Client: The target is a Spirochaetaceae methylated-DNA--[protein]-cysteine S-methyltransferase, a DNA repair protein.

Its sequence is: MNPNNVSATVFTHSMKSPIGPLYLAVDRDGAVLRISYTPVHDDLSDFRVEENRYACGELAYQLEEYFQGRLHHFELDVVLEGTDFQMDVWSRVQKIPFGSTMTYGEVAQKVGRKFAAQAVGRAVGINPVPIVIPCHRVVPKSGGLGEYSLSRLDAVRGREIKEFLLELEGVHTGEG

The starting minibinder, 70 residues long, is: DIEEIIKKIKRNIKMIARFIEKIEEILEKAKKNGSLSPDEIEQLKQLFKNIFRALKRIFDLIIKLREEMR

In silico complex, binder last:
Amino acid sequence: MNPNNVSATVFTHSMKSPIGPLYLAVDRDGAVLRISYTPVHDDLSDFRVEENRYACGELAYQLEEYFQGRLHHFELDVVLEGTDFQMDVWSRVQKIPFGSTMTYGEVAQKVGRKFAAQAVGRAVGINPVPIVIPCHRVVPKSGGLGEYSLSRLDAVRGREIKEFLLELEGVHTGEG
Amino acid sequence: DIEEIIKKIKRNIKMIARFIEKIEEILEKAKKNGSLSPDEIEQLKQLFKNIFRALKRIFDLIIKLREEMR
């Protein structure tokens, strides 16, 4: 219960994209709370949820520019909640440049947890703001794409999306 | 570095222009209908907030641009 956040409104909107609809959620200040590949909003149940396409306007505009190849770094505030480890992982992933990748082990090493590659995988798999926090840029050491099961995506659809995003960024990965 | 900062400034300017266009569309529709609905007022509020945030980013980017030009 959060009495000071009874008016904590989340504004939502869906937009078309080359990888299907994207479901967006921002706070009153336009900071990004969620991007989802499916219209599931249970994780927003503690908020007052209101459809407002213009509240999501900055996010939608930058996503549009990203898919057109004109934007390589998002200029948006993001609001994240998670464990210290999750926050460290997402912060490190956010620094992976457009068109570059890191392995799960490399991310683990960068956050000071050299042997935590599997834990990194779990943190990446629950990234609340994909694309803006570019978890698609984290790949297995063995090659291939790895998993991309965000937003309750099935394995086939998740792989298709990850492959599309990497190809958009000029990254080619073989299947392991 | 300078080219990237200028690109970011231009992107924010274009985004502001799009938001202003949406404000004008809402106001013209309201004039035609003779009223502003509560939803339209909330939409205008968010568009103004978007514009103010983008302006702040432009100002910060101009400061960075000056530092890079030294």

Where do they meet?

Consultant: Two binder helices cover a target surface running from Tyr54, past Glu58 and Tyr61, to Leu71 and Glu75, mixing hydrophobic and acidic side chains. All structures and outcomes here are computed, with none confirmed by experiment. Each candidate mutates the parent sequence, meaning the best binder so far.

Client: Would glycine in place of Gln46 tighten or loosen the grip on the target?

Consultant: Loosen it greatly, by prediction. Gln46, on the second helix, rests against the target's Phe11, Tyr54 and Ala55, and with glycine no reliable complex emerges. Glycine removes that packing surface and may also destabilize the helix.

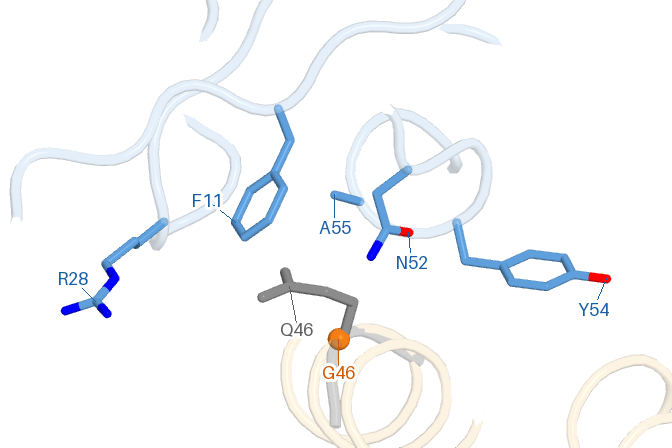
Glycine (orange) in place of Gln46 (gray), overlaid on the parent's pose, with target residues in blue, including Phe11, Tyr54 and Ala55. Here and below, any dashes link polar atoms that lie close in one sampled model; the text follows the consensus of the predictions, so the two can differ.

Client: Does alanine in place of Leu55 compromise recognition of the target?

Consultant: No, predicted recognition is essentially unaffected. Neither side chain makes lasting contact with the target from this second-helix position, and the parent sequence stays.

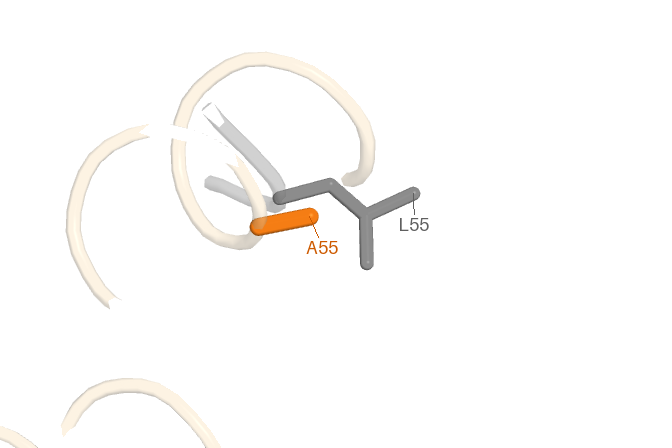
Alanine in place of Leu55, with no target residue near enough to draw.

Client: How does leucine in place of Arg11 look for binding?

Consultant: Promising: predicted binding improves, and leucine is kept. On the first helix, arginine touches the target's Leu71, hydrogen-bonds to its Arg70 backbone and pairs with Glu75. Leucine gives up those polar bonds to nestle among Tyr61, Gln62, Leu71 and Glu75, while binder Met15 also reaches Gln62. This patch seems to prefer hydrophobic packing.

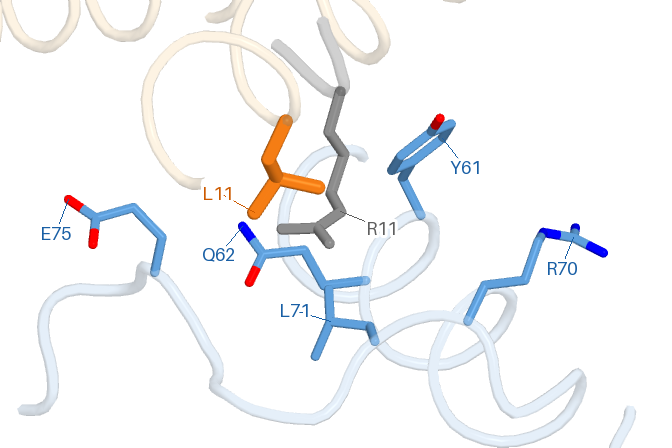
Leucine in place of Arg11, with target Tyr61, Gln62, Arg70, Leu71 and Glu75.

Client: Would asparagine in place of Glu42, arginine in place of Leu47 and lysine in place of Arg53 tighten or loosen the grip?

Consultant: Loosen it sharply, with no dependable placement predicted. In the parent sequence, Leu47 lies against target Tyr54, while Arg53 bonds to the target's Asp29 backbone and Glu58. Disturbing either could be costly, but the mutations cannot be judged separately.

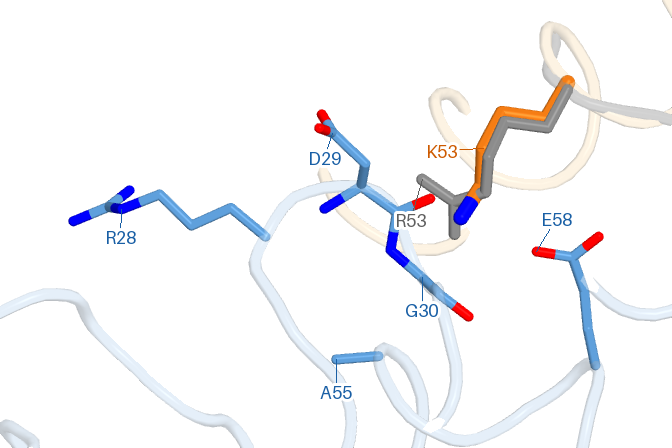
Lysine in place of Arg53, overlaid on the parent's pose, with target Asp29 and Glu58.

Client: Do serine in place of Asn12, leucine in place of Lys22, methionine in place of Leu47 and phenylalanine in place of Arg57 compromise recognition?

Consultant: Yes, predicted recognition is badly compromised, and the binder's position becomes uncertain. Lys22 and Leu47 normally flank target Tyr54, and phenylalanine cannot reproduce Arg57's salt bridge to target Glu58. Any of these might contribute.

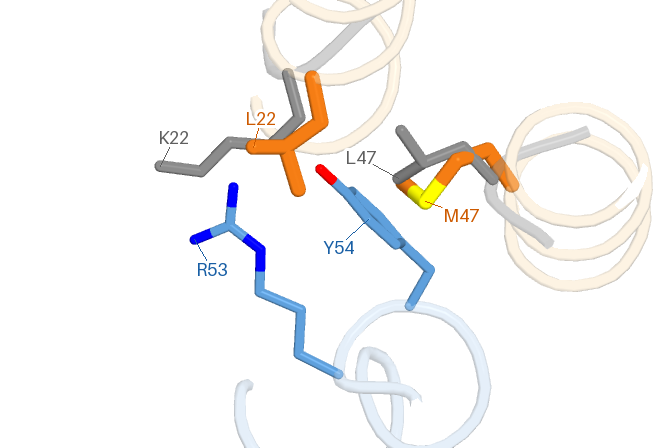
Leucine in place of Lys22 and methionine in place of Leu47, with target Arg53 and Tyr54.

Client: How do tyrosine in place of Glu4, proline in place of Lys8, arginine in place of Lys14 and phenylalanine in place of Leu47 look?

Consultant: Very poor; predicted binding deteriorates steeply, leaving no trustworthy arrangement. Proline may disrupt the first helix where Lys8 meets target Glu75, and phenylalanine may crowd target Tyr54, though neither is tested alone.

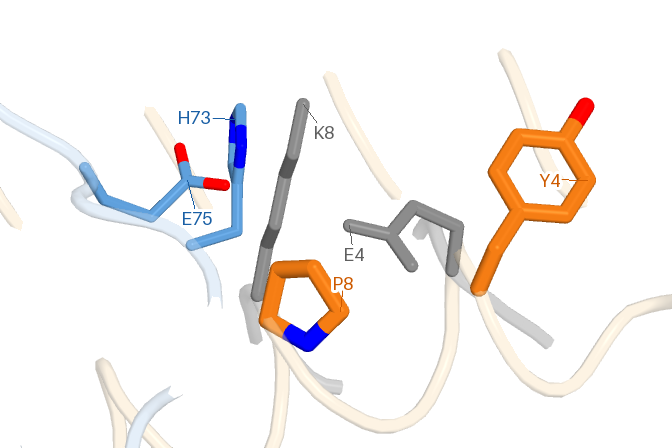
Proline in place of Lys8 and tyrosine in place of Glu4, with target His73 and Glu75.

Client: Would histidine in place of Asn50 tighten or loosen the grip?

Consultant: Neither, likely, as modelled. Both hydrogen-bond to the target's Tyr54 backbone and touch Glu58. Histidine adds target Ala55, while contacts elsewhere come and go, apparently without net benefit. Asn50 stays.

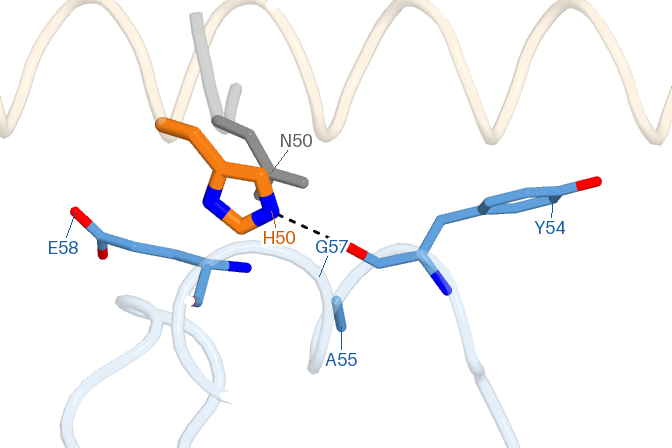
Histidine in place of Asn50, with target Tyr54, Ala55 and Glu58.

Client: Do asparagine in place of Glu4, valine in place of Ile26, serine in place of Gln46 and lysine in place of Asn50 compromise recognition?

Consultant: Yes, severely, in the prediction. The binder sits differently: positions 26, 46 and 50 all leave target Tyr54, and Lys50 instead engages the target's Asp29 backbone and Asp77. Smaller side chains around Tyr54 and a new charge may jointly encourage the move.

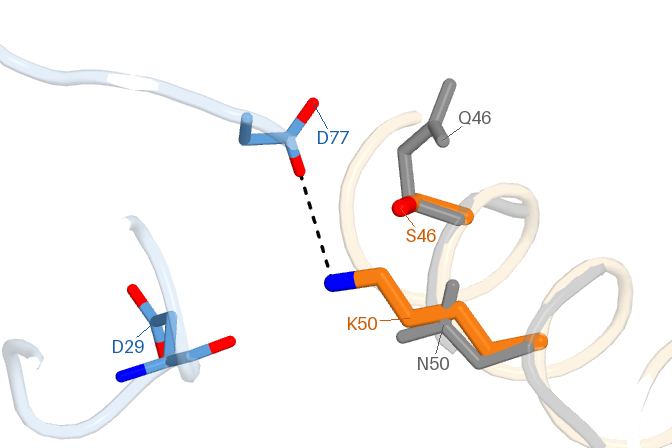
Lysine in place of Asn50 and serine in place of Gln46, the parent overlaid on the candidate's pose, with target Asp29 and Asp77.

Client: How does glutamine in place of Lys22 look for binding?

Consultant: Promising: modelled binding improves, so glutamine joins the parent sequence. Both residues lean on target Tyr54, but glutamine is neutral, which may suit the nearby target Arg53. A close approach between like charges, binder Glu42 and target Glu50, also disappears.

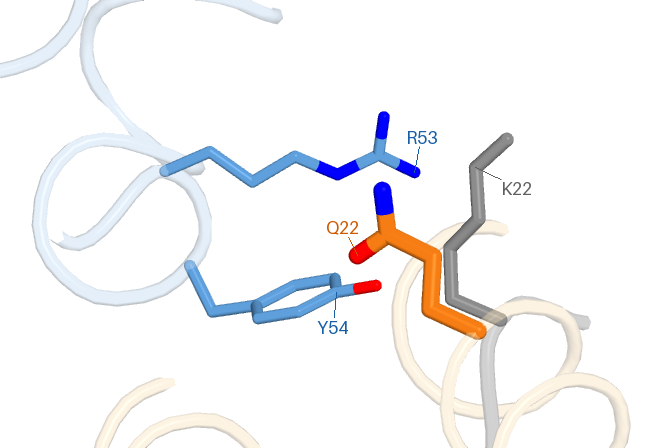
Glutamine in place of Lys22, with target Arg53 and Tyr54.

Client: Would arginine in place of Lys8, lysine in place of Gln22 and aspartate in place of Glu42 tighten or loosen the grip?

Consultant: Loosen it, the prediction says. Arg8 preserves a salt bridge to target Glu75, and Asp42 hydrogen-bonds to target Asn52. However, Lys22 approaches target Arg53, Asp42 approaches target Glu50, and binder Leu11 and Ile26 lose some packing. Repulsion and poorer fit plausibly outweigh the gains.

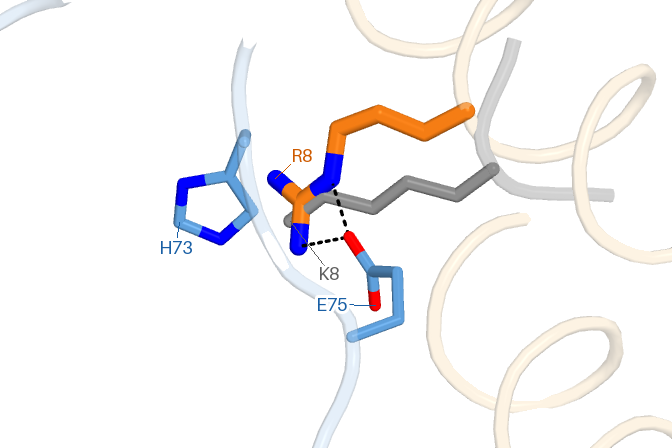
Arginine in place of Lys8, with target His73 and Glu75.

Client: Does lysine in place of Leu11 compromise recognition?

Consultant: Yes, predicted recognition suffers greatly. Leucine's fit against the target's Tyr61, Gln62, Leu71 and Glu75 gives way to glancing contact with its Arg70, Leu71 and His72. Binder Lys8 also loses its salt bridge. A flexible, charged side chain seems ill suited to this patch.

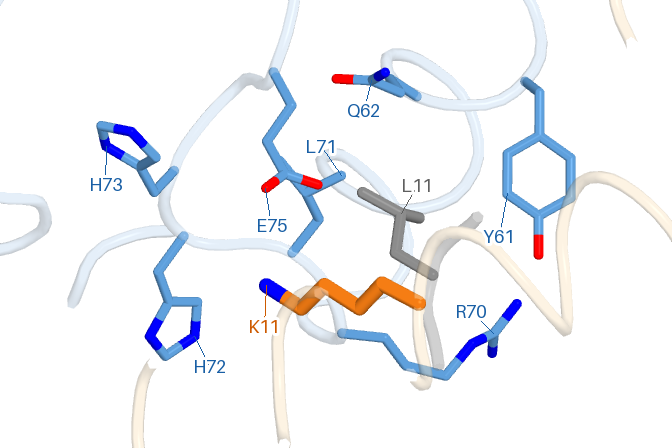
Lysine in place of Leu11, with target Tyr61, Gln62, Arg70, Leu71 and Glu75.

Client: How do isoleucine in place of Leu11, serine in place of Ile26 and aspartate in place of Glu42 look?

Consultant: Poor; computed binding deteriorates. Ile11 retains only target Leu71, Ser26 lets go of target Tyr54, and Asp42 sits near the similarly charged target Glu50. Isoleucine branches closer to the backbone than leucine, so shape may matter, but its share of the loss is unknown.

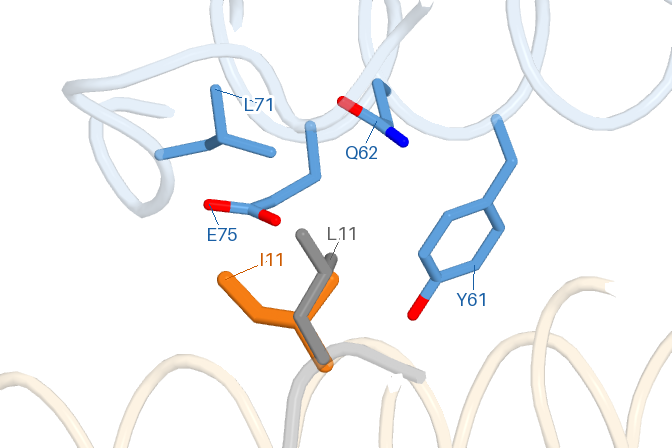
Isoleucine in place of Leu11, with target Tyr61, Gln62, Leu71 and Glu75.

Client: Would arginine in place of Lys14, threonine in place of Ile26 and tyrosine in place of Arg53 tighten or loosen the grip?

Consultant: Loosen it drastically, with no convincing complex predicted. Tyrosine cannot replace binder Arg53's salt bridge to target Glu58, and threonine offers target Tyr54 less hydrophobic surface. Either could be responsible.

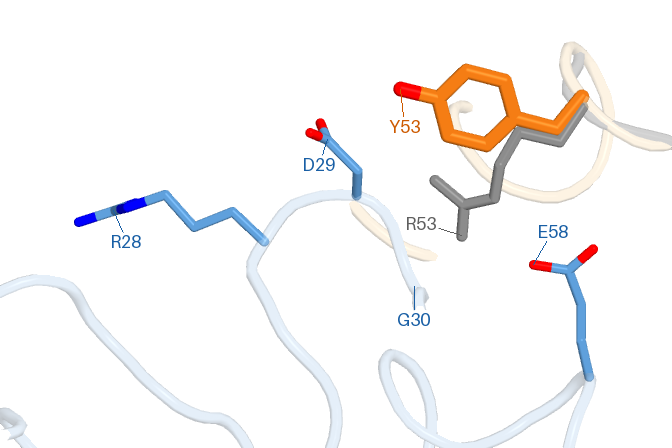
Tyrosine in place of Arg53, overlaid on the parent's pose, with target Asp29 and Glu58.

Client: Does leucine in place of Arg18 compromise recognition?

Consultant: No, expected recognition is about the same. Leucine still lies against target Tyr61 but loses the salt bridge to target Glu64, while binder Lys49 gains a hydrogen bond to the target's Arg28 backbone. The bridge appears dispensable, though the parent sequence retains arginine.

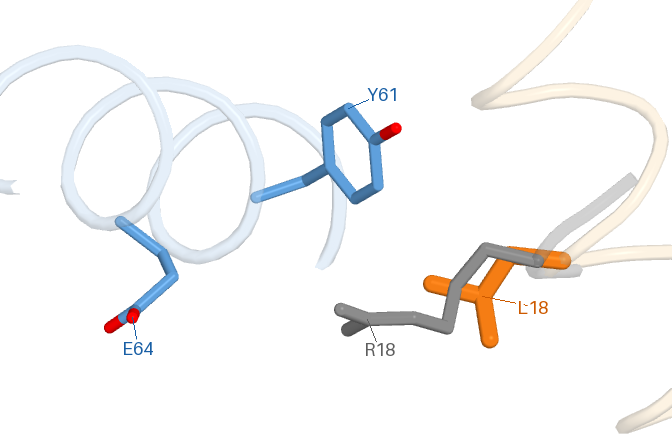
Leucine in place of Arg18, with target Tyr61 and Glu64.

Client: How do alanine in place of Lys8, histidine in place of Asn12 and asparagine in place of Gln43 look?

Consultant: Promising: predicted binding improves, and all three carry forward. Ala8 gives up the salt bridge to target Glu75 but still touches it, now joined by His12. Asn43 stays against target Tyr54 and adds a hydrogen bond to target Asn52. Binder Lys49 and Arg57 also gain bonds to the target's Arg28 backbone and Asp77, respectively. No single mutation can take the credit.

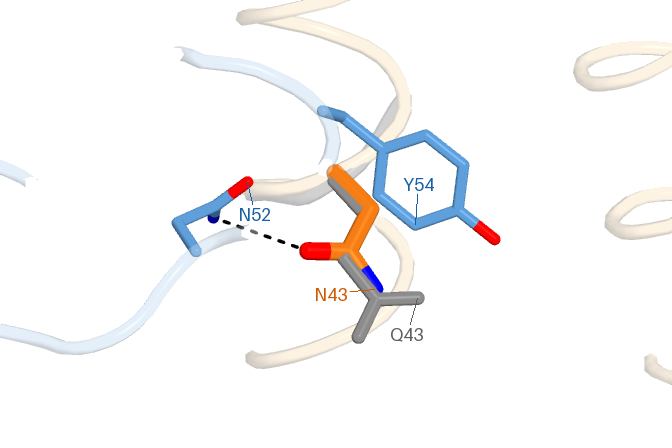
Asparagine in place of Gln43, with target Asn52 and Tyr54.

Client: Would glutamate in place of Leu11 tighten or loosen the grip?

Consultant: Loosen it, as modelled. Of leucine's target partners only Leu71 remains, and binder Ala8 and Met15 lose contacts too. With arginine and lysine also trailing leucine, this patch appears to disfavor charge of either sign.

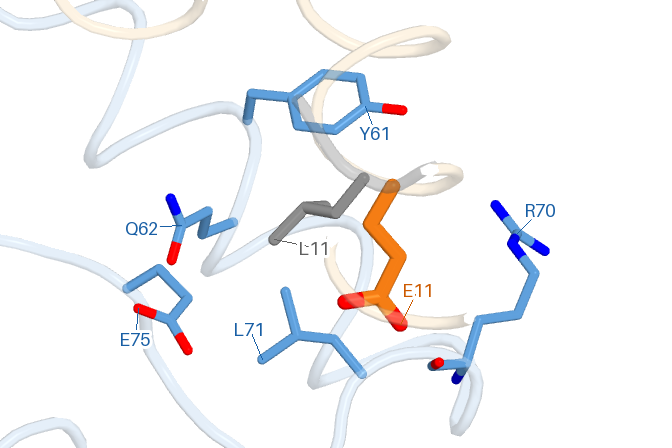
Glutamate in place of Leu11, with target Tyr61, Gln62, Leu71 and Glu75.

Client: Do histidine in place of Asn43, tyrosine in place of Gln46 and lysine in place of Arg57 compromise recognition?

Consultant: No, predicted recognition hardly changes, and the parent sequence stands. Tyr46 keeps glutamine's contacts and adds target Arg28, but His43 loses the bond to target Asn52, and Lys57 drops the salt bridges to target Glu58 and Asp77. Gains and losses may cancel.

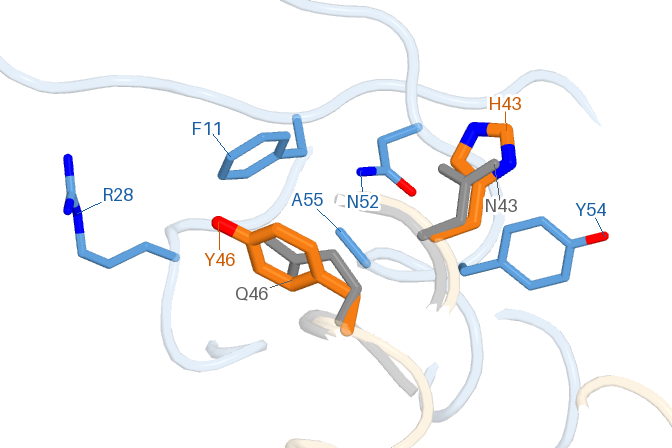
Tyrosine in place of Gln46 and histidine in place of Asn43, with target Phe11, Arg28, Asn52 and Tyr54.

Client: How do alanine in place of Ile2, glycine in place of Lys14, isoleucine in place of Gln46 and glutamate in place of Asp60 look?

Consultant: Promising: computed binding improves, and all four are kept. Ile46 sets a hydrophobic side chain against the target's Tyr54 and Ala55, though it misses Phe11; the other three have little or no target contact. Binder His12 and Arg57 now bond to target Glu75, Arg57 abandoning its earlier partners, and binder Lys49 pairs with target Asp29. The contacts do not single out a cause.

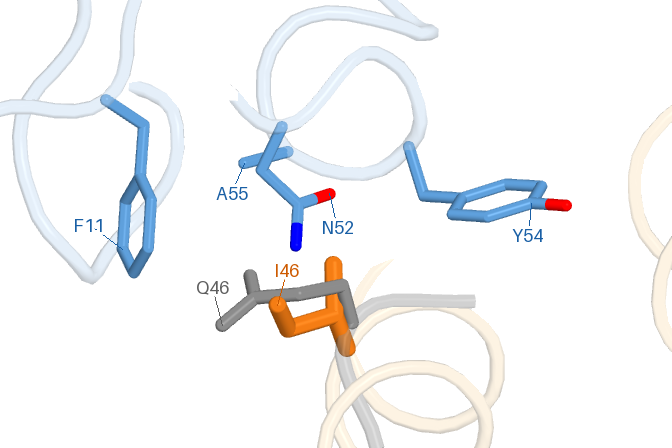
Isoleucine in place of Gln46, with target Phe11, Tyr54 and Ala55.

Client: Which design comes out best overall?

Consultant: That last candidate, which is predicted to bind far better than the start. It carries Ala2, Ala8, Leu11, His12, Gly14, Gln22, Asn43, Ile46 and Glu60.

Its sequence is: DAEEIIKAIKLHIGMIARFIEQIEEILEKAKKNGSLSPDEIENLKILFKNIFRALKRIFELIIKLREEMR

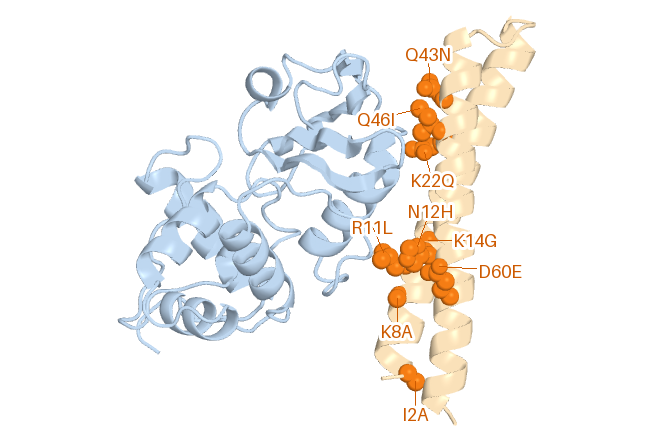
The final complex, with the target pale blue, the binder pale orange and side chains that differ from the start as orange spheres.

Client: What does this target want from a binder?

Consultant: The predictions most clearly favor leucine at binder position 11, against the target's Tyr61 and Leu71, and neutral glutamine over lysine at 22. Between them, binder Met15 and Phe19 cover the target helix around Glu58. Target Tyr54 is best surrounded, here by hydrophobic side chains at binder positions 26, 46 and 47 and hydrogen-bonding ones at 43 and 50. Positive residues at binder positions 49, 53 and 57 meet the target's Asp29, Glu58 and Glu75, though none is tested alone.

The predictions argue against charge at 11 and glycine at 46. Less directly, combined mutations warn against proline within a helix, small side chains around target Tyr54, like charges near target Glu50 or Arg53, and losing the binder arginine that pairs with target Glu58.